Biochemist: The target is a 4'-phosphopantetheinyl transferase superfamily protein from Propionibacteriales, or possibly one domain of it: MIRGIGLDCASISETGRLIRELGETYTTYAFTEAEIDTARSVERPDVHFAVRFAVKEAVYKAIAHLTPAKHFDLRIVETLVREDGTPYVSISQSLEEQLASAGVRGLHLTVSHGQDLAFAFVVATDE

The starting design is an 83-residue minibinder: MKLRPVIAEYFKKFNMAGIFLYDSENKRLIPAVLDKDTGKVEILNVKETEFLPVKDSDFENLDKDSLKNVSKEDIEKAIKAVQ

Structure prediction before any mutation:
């Protein structure tokens, strides 16, 4: 059963500006070490970060109405990439605890981007 | 193809609408994004969501807020773009 759906978008150009102006202050606030490390090897780091930021917000929106937690550490939502290139949300212990309290057992992720916008669509399921 | 909107959200900062369409014939979700400034609709390539085990009953009790601030006209634009 679908428990929730979340969607979000982020500006690629604004993400690039934040990284240029704030550097590690911004990236370590919102992203995991794995996400930051992967950015060093991608062709479009601004797209990489904008997409992952949109995912974090989309996950929150998908589950926020199902959980008593009133805050959401952006870093507990980690987007990794499978060998076939498909992105997925890595389930940390902290995220797993919030998902369990929401009756959620799966997160299904779709991402894309256009010229300046990154999009994230998340489906939260009980199986 | 029978398409209906199941969730939509307006992103005021970007003047964009995000729309999930349910294809009841193929039992799949189709995410679309409408740029309200240009009228362009982008259909997202959704390999992950094409494999979700969705069914008609998953959408029987949609929250009345599921289509927040997205007009019927904008939703129809997204449906037309899929077809």
């Amino acid at each position: 059963m679908i428990r929730g759906i979340g969607l979000d978008c982020a500006s690629i150009s604004e993400t690039g500006r934040l990284i240029r102006e704030l550097g590690e202050t911004y990236t370590t606030y919102a992203f995991t070490e794995a996400e930051i490390d992967t950015a060093r090897s991608v062709e479009r780091p601004d797209v990489h970060f904008a997409v992952r930021f949109a995912v974090k917000e989309a996950v929150y929106k998908a589950i926020a109405h199902l959980t008593p937690a009133k805050h959401f550490d952006l870093r507990i939502v980690e987007t990794l990439v499978r060998e076939d290139g498909t992105p997925y949300v890595s389930i940390s212990q902290s995220l797993e605890e919030q998902l369990a309290s929401a009756g959620v057992r799966g997160l299904h992720l779709t991402v894309s981007h256009g010229q300046d916008l990154a999009f994230a669509f998340v489906v939260a399921t009980d199986e | 193809m029978k398409l209906r909107p199941v969730i939509a959200e307006y992103f005021k900062k970007f003047n964009m609408a995000g729309i999930f369409l349910y294809d009841s014939e193929n039992k799949r979700l189709i995410p679309a994004v409408l740029d309200k400034d240009t009228g362009k609709v982008e259909i997202l390539n959704v390999k992950e969501t094409e494999f979700l085990p969705v069914k008609d009953s998953d959408f029987e009790n949609l929250d009345k807020d599921s289509l927040k601030n997205v007009s019927k006209e904008d939703i129809e634009k997204a449906i037309k773009a899929v077809q």

Where do they meet?

Structural biologist: Mostly along the target's strands. The binder's first strand lies against target I5, L7, D8 and C9 and reaches K61 on a target helix. Its second and third strands cover a hydrophobic patch that includes target L117, F119, F121 and V123, with binder loops around the edges. All structures and outcomes here are computed predictions, untested by experiment.

Biochemist: Each round is compared with the working design, the best so far. The first is F14A, in a binder loop where phenylalanine rests on target C9, A10, S11 and L117. A help, a hindrance, or neither?

Structural biologist: A predicted hindrance. The variant has no reliable placement on the target. Alanine probably leaves bare much of the surface that the ring covers.

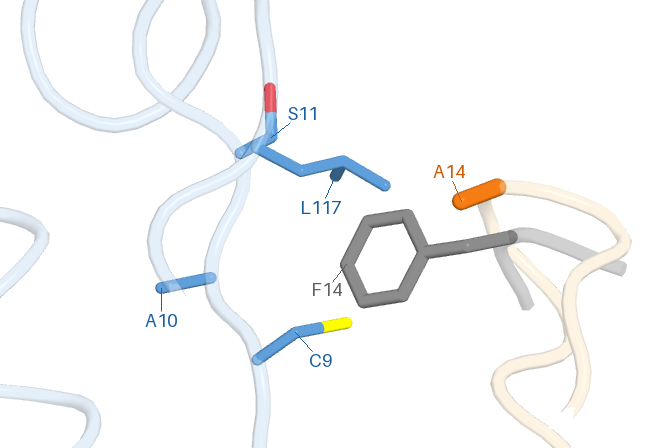
Binder F14A beside target C9, A10, S11 and L117, with the old side chain gray, the new one orange and target residues blue. Here and below, any dashes link polar atoms that lie close in one sampled model; the text goes by what most predictions agree on, which may be fewer bonds.

Biochemist: P31, in the binder's third strand, sits against target F121. Is P31V a favourable change?

Structural biologist: No, it is predicted to be unfavourable, and the pose is uncertain. Proline can stack against aromatic rings and also restricts the backbone, so valine may sacrifice either the fit or the local shape.

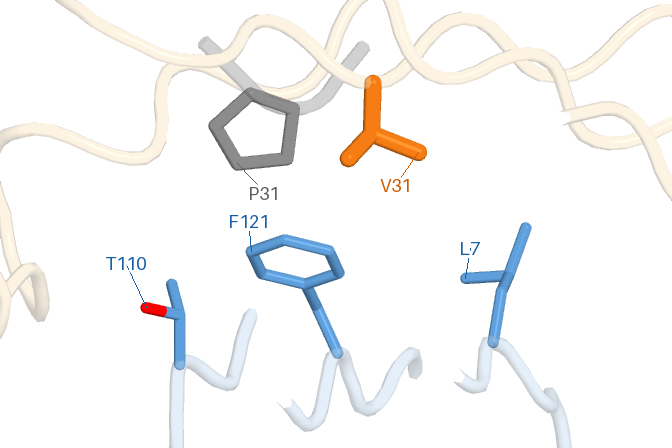
Binder P31V with target L7, T110 and F121.

Biochemist: F11, in the binder's first strand, lies across target L7, D8 and C9. Is the F11L variant a stronger binder?

Structural biologist: No, it is modelled as weaker, with no dependable pose. Leucine is still hydrophobic, which suggests that the size or flatness of the ring matters.

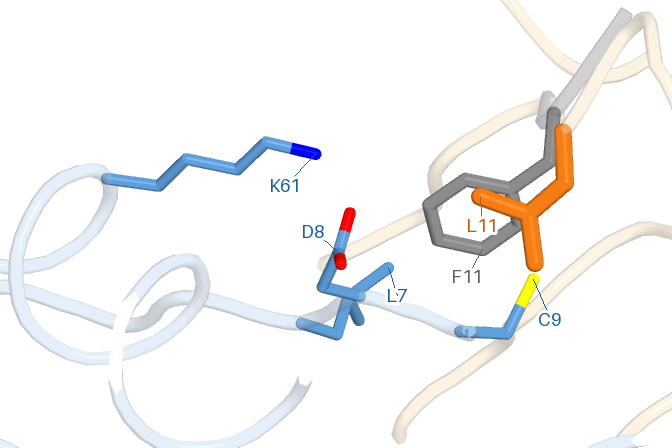
Binder F11L laid onto the earlier pose, with target L7, D8, C9 and K61.

Biochemist: F11S replaces that same ring over target L7, D8 and C9 with serine. Does it render the binder less effective?

Structural biologist: Yes, less effective in the prediction. Its contacts cannot be assigned reliably, but a small polar side chain presumably supplies little of the ring's packing.

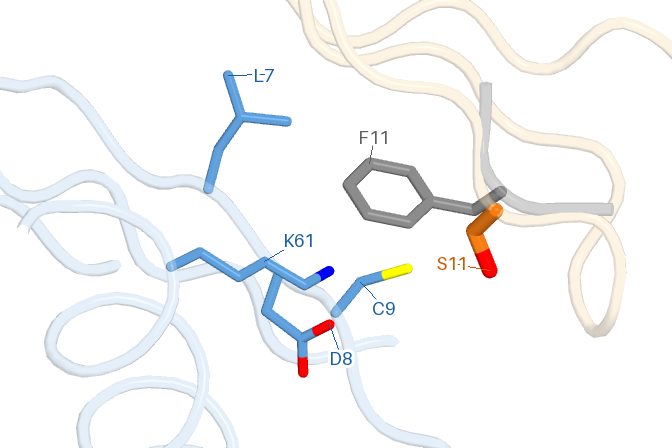
Binder F11S laid onto the earlier pose, near target L7, D8, C9 and K61.

Biochemist: On the same binder strand, E9 touches target L7 and forms a salt bridge with target K61. Does E9K disrupt association?

Structural biologist: Yes, association is predicted to suffer, and no convincing pose emerges. Reversing the charge would remove the salt bridge and could put two positive side chains close together.

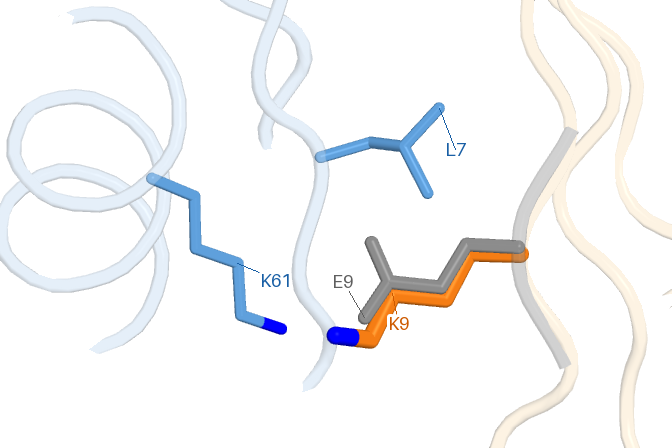
Binder E9K laid onto the earlier pose, with target L7 and K61.

Biochemist: Binder F14 covers target C9, A10, S11 and L117, while A32, in the binder's third strand, only grazes target F121. Would you expect F14L with A32K to loosen the hold?

Structural biologist: Yes, the modelled hold loosens greatly, leaving the placement unclear. Losing the ring could cost packing, and lysine may be awkward near a hydrophobic patch, but this round cannot separate the two.

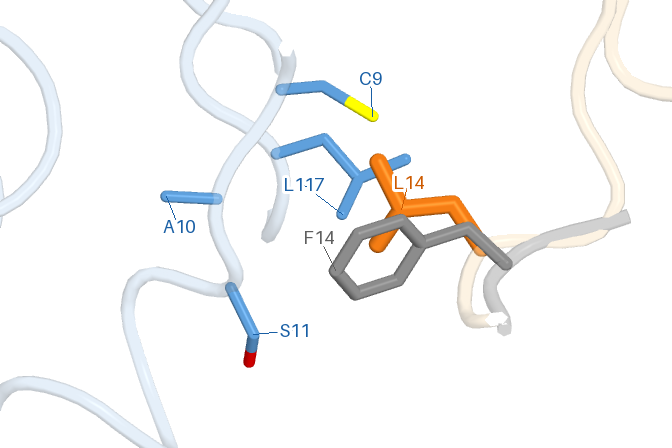
Binder F14L laid onto the earlier pose, beside target C9, A10, S11 and L117.

Biochemist: F11H puts a different ring where binder F11 meets target L7, D8 and C9. What is your verdict: help, hindrance or neither?

Structural biologist: A hindrance, by prediction, without a trustworthy pose. Histidine is smaller and more polar than phenylalanine, so being aromatic is apparently not enough.

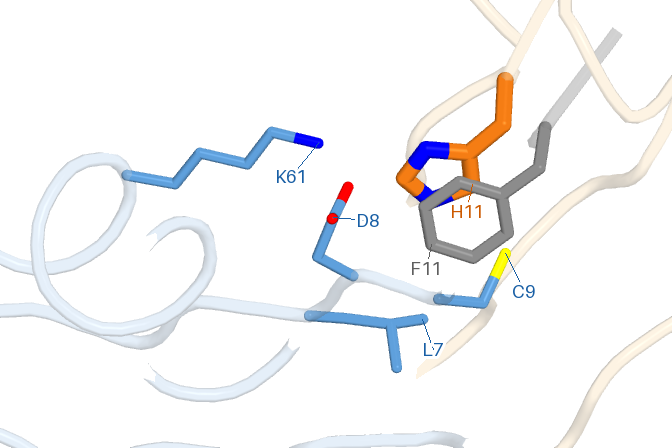
Binder F11H with target L7, D8, C9 and K61.

Biochemist: Now F11L comes with F20Y. Binder F11 contacts target L7, D8 and C9, and F20, in the binder's second strand, nestles among target I5, F121 and V123. Is the pair favourable?

Structural biologist: No, the computed effect is unfavourable, and the contacts are unresolved. F11L is already a setback alone. Tyrosine fails to rescue it, though whether its hydroxyl does any harm remains open.

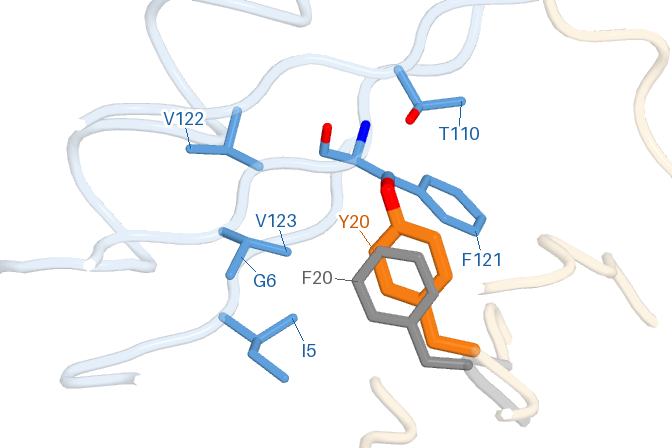
Binder F20Y among target I5, G6, T110, F121, V122 and V123.

Biochemist: Binder loop residue L44 leans on target S112 and F121. Does L44N make a stronger binder?

Structural biologist: No, it is expected to be weaker, and it cannot be placed with confidence. A polar amide is probably a poor substitute for hydrocarbon against the target's aromatic ring.

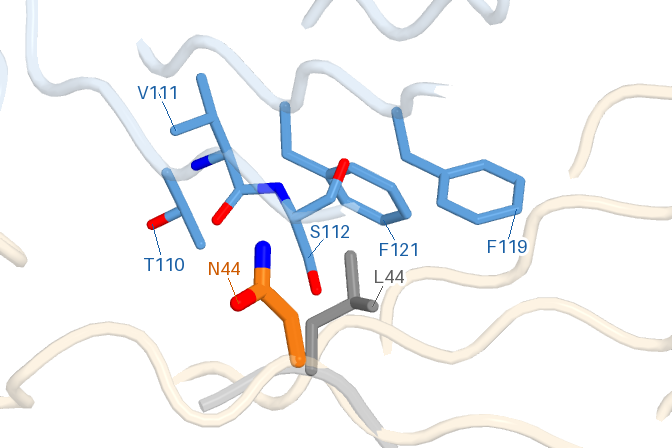
Binder L44N laid onto the earlier pose, with target T110, V111, S112, F119 and F121.

Biochemist: L52, also in a binder loop, touches target H108 and V123. Does L52I make the binder less effective?

Structural biologist: No, it is predicted to be more effective, and L52I enters the working design. Isoleucine touches the same target residues, so the contacts don't explain the gain. Branching nearer the backbone may suit the loop better.

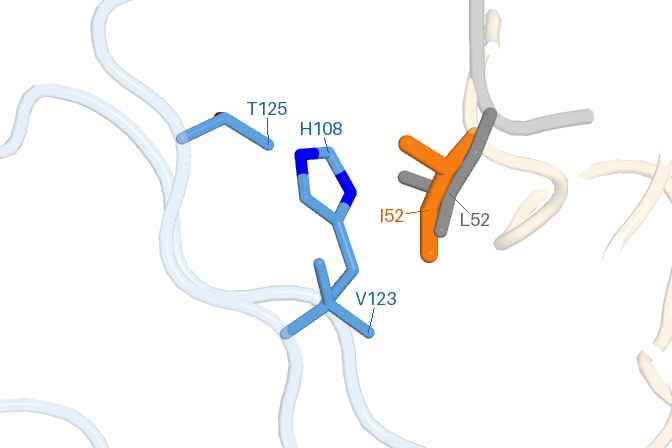
Binder L52I beside target H108, V123 and T125.

Biochemist: The binder's new I52 rests on target H108 and V123, and its loop residue F59 on target I2. Does I52Q with F59V disrupt association?

Structural biologist: Yes, modelled association is severely disrupted. Neither new side chain keeps a consistent contact, although binder F51 now reaches target V123. Losing these hydrophobic contacts is the likely cost, with each substitution's share unknown.

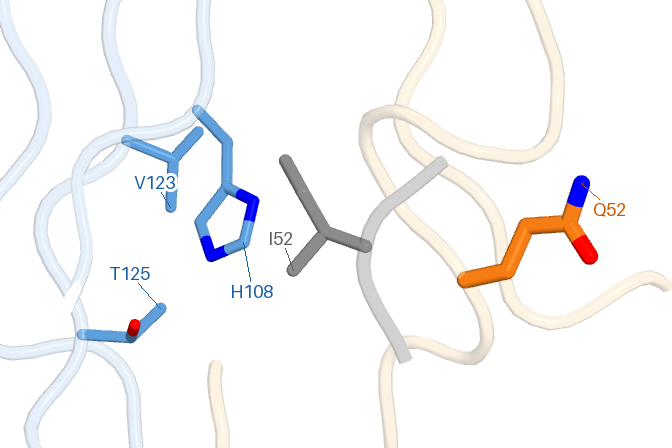
Binder I52Q with target H108, V123 and T125.

Biochemist: In the working design, first-strand I7 contacts target I5 and L7, while second-strand I19 just brushes target F121. Would I7A with I19L loosen the hold?

Structural biologist: No, the predicted hold tightens, and both are carried forward. Binder A7 still meets target I5, and binder L19 only skims target L7 and F121. Those contacts offer no clear explanation, and neither substitution can be credited alone.

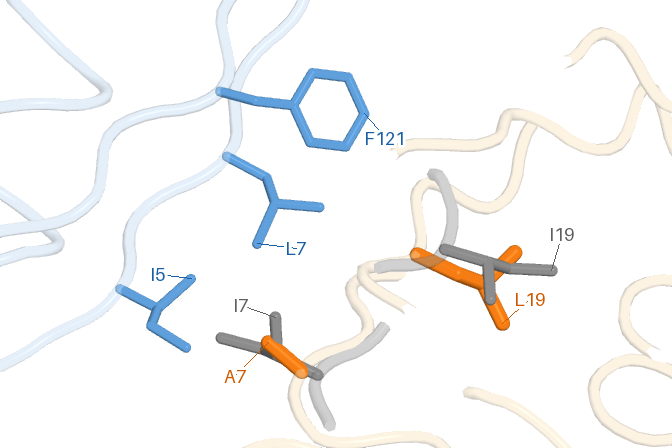
Binder I7A and I19L with target I5, L7 and F121.

Biochemist: L44V shortens the binder side chain lying against target S112 and F121. Does that help, hinder or do neither?

Structural biologist: It helps predicted binding and joins the working design. Valine keeps both partners, and binder E50 gains a contact with target T86. Given the asparagine result, this position seems to need a nonpolar group, and a compact one may let the loop settle closer.

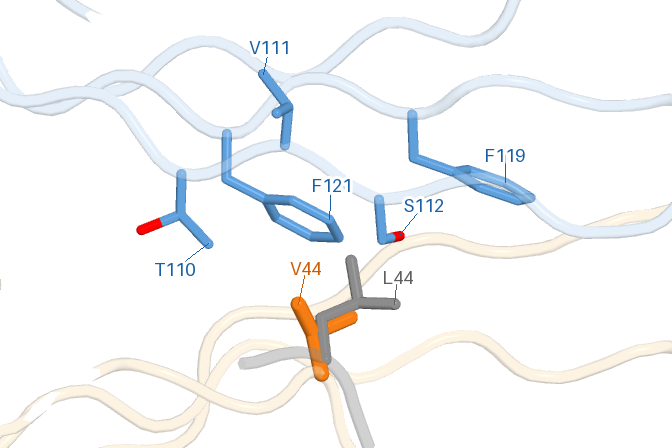
Binder L44V near target T110, V111, S112, F119 and F121.

Biochemist: F20W enlarges the binder ring that sits among target I5, F121 and V123. Is that favourable?

Structural biologist: No, it is modelled as strongly unfavourable. Tryptophan keeps those partners and adds a hydrogen bond to the backbone of target G6, but binder E50 loses target T86. The extra bulk may strain the surrounding fit by more than a hydrogen bond repays.

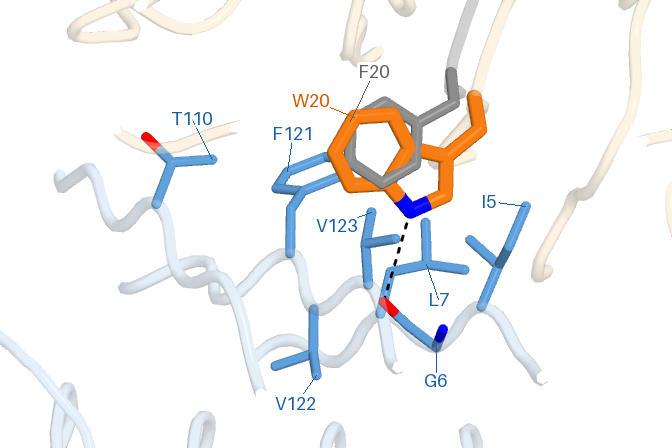
Binder F20W among target I5, G6, L7, T110, F121, V122 and V123.

Biochemist: F11K puts a charge where the binder's phenylalanine covers target L7, D8 and C9. Is this variant stronger?

Structural biologist: No, it is predicted to be far weaker. Lysine forms a salt bridge with target D8 and touches C9, but lies near the target's positive K61. Binder E9 and F20 gain contact with target L7, while E9 also approaches the target's negative D8. Repulsion and lost ring packing probably outweigh the new bridge.

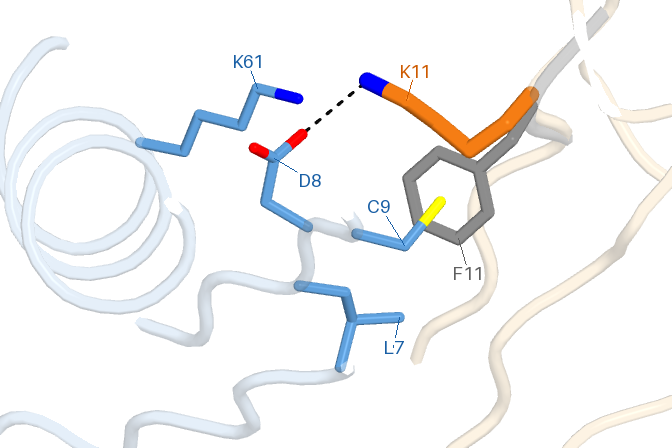
Binder F11K beside target L7, D8, C9 and K61.

Biochemist: And F11V, replacing the same contacts with target L7, D8 and C9? Is the binder less effective with valine?

Structural biologist: Yes, much less effective, as computed. The pose shifts and valine retains only target C9. Binder F20 gains target L7, but binder E9 loses its packing against target K61, and binder V33 leaves target F121. Like the other replacements here, this suggests that a broad nonpolar ring helps seat the strand.

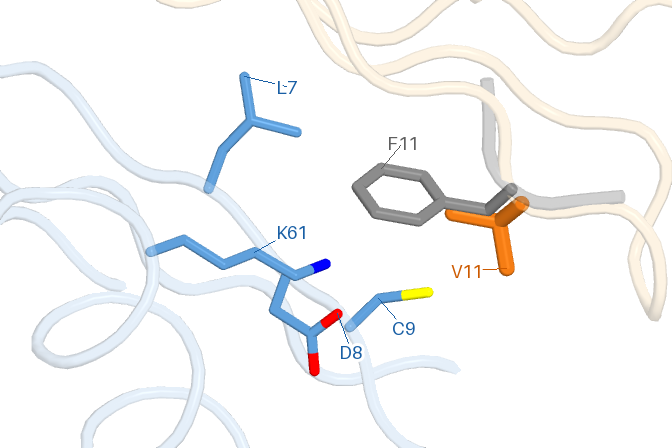
Binder F11V with target L7, D8, C9 and K61.

Biochemist: Binder E9 now lies against target K61 and forms the salt bridge with it. Does E9V disrupt association?

Structural biologist: Yes, the predicted disruption is large. The binder adopts a different pose, with valine against target F121. Together with E9K, that suggests the negative charge helps to orient the binder.

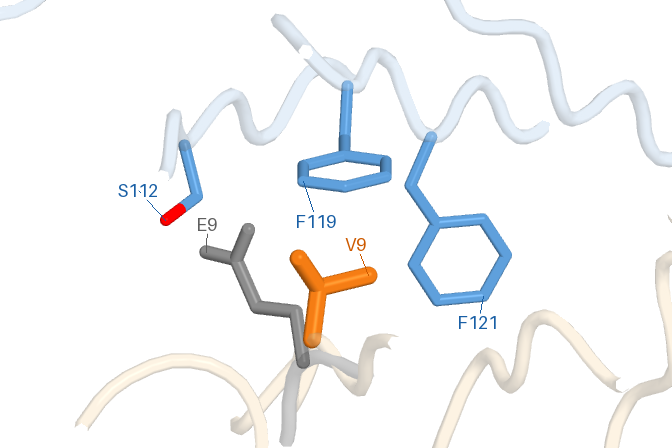
Binder E9V, with the old binder laid onto the new pose, near target S112, F119 and F121.

Biochemist: E9D shortens the binder's partner for target K61, and G18E accompanies it, at a second-strand glycine that hardly reaches target L7. Would you expect a looser hold?

Structural biologist: No, the modelled hold is about unchanged, so the pair is not kept. Binder D9 preserves the salt bridge and touches target L7. Binder E18 meets target L7, D8, F119 and F121 and hydrogen-bonds to the D8 backbone. Target L7 also trades binder F11 for F20. Gains may be offset by the shorter acid or by partly burying a charge.

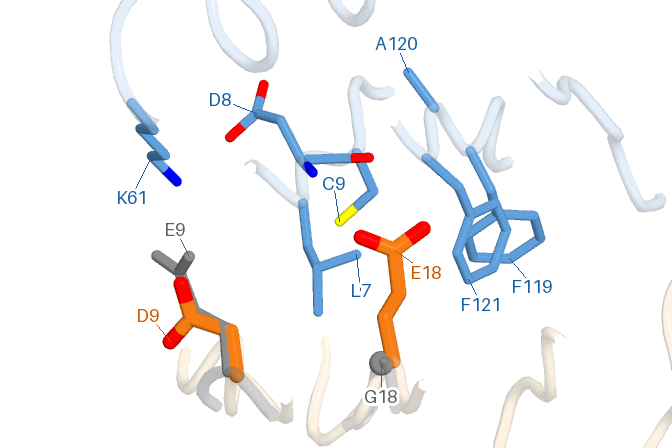
Binder G18E and E9D with target L7, D8, C9, K61, F119, A120 and F121.

Biochemist: G18L alone replaces that binder glycine, with its faint contact to target L7. A help, a hindrance, or neither?

Structural biologist: A predicted help, and it is kept. Leucine reaches target L7, D8, C9, F119 and F121. Target L7 again trades binder F11 for F20, and binder E9 loses packing against target K61 while keeping the salt bridge. Leucine probably fills a largely hydrophobic space that glycine leaves empty.

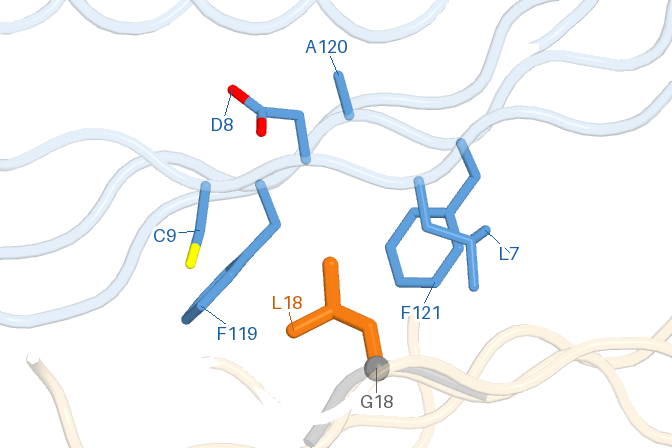
Binder G18L among target L7, D8, C9, F119, A120 and F121.

Biochemist: Which design is best overall?

Structural biologist: The one carrying I7A, G18L, I19L, L44V and L52I. It has a confidently modelled interface and is predicted to bind far better than the start: MKLRPVAAEYFKKFNMALLFLYDSENKRLIPAVLDKDTGKVEIVNVKETEFIPVKDSDFENLDKDSLKNVSKEDIEKAIKAVQ

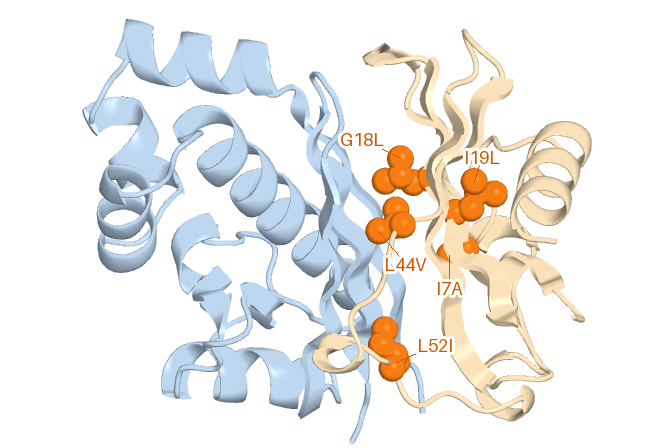
The whole final complex, with the target pale blue, the binder pale orange and side chains that differ from the start as orange spheres.

Biochemist: So what does this target want from a binder?

Structural biologist: The predictions favour a closely fitted hydrophobic face. Keep phenylalanine at binder position 11 over target D8 and C9, at 14 over target C9, S11 and L117, and at 20 among target I5, L7, F121 and V123. Around target F121, they favour leucine at binder position 18, proline at 31 and valine at 44, with isoleucine at 52 against target H108 and V123. Binder M16, V33 and F59 extend that face, while binder A7 and L19 are supported only as a pair. Binder position 9 should offer an acid to target K61.

They disfavour removing or reversing that charge, replacing the rings at binder positions 11 and 14, enlarging 20 to tryptophan, and making 44 polar. Giving up the hydrophobic contacts of binder 52 and 59 together is also costly. Be wary of a new hydrogen bond or salt bridge that comes at the expense of the hydrophobic fit.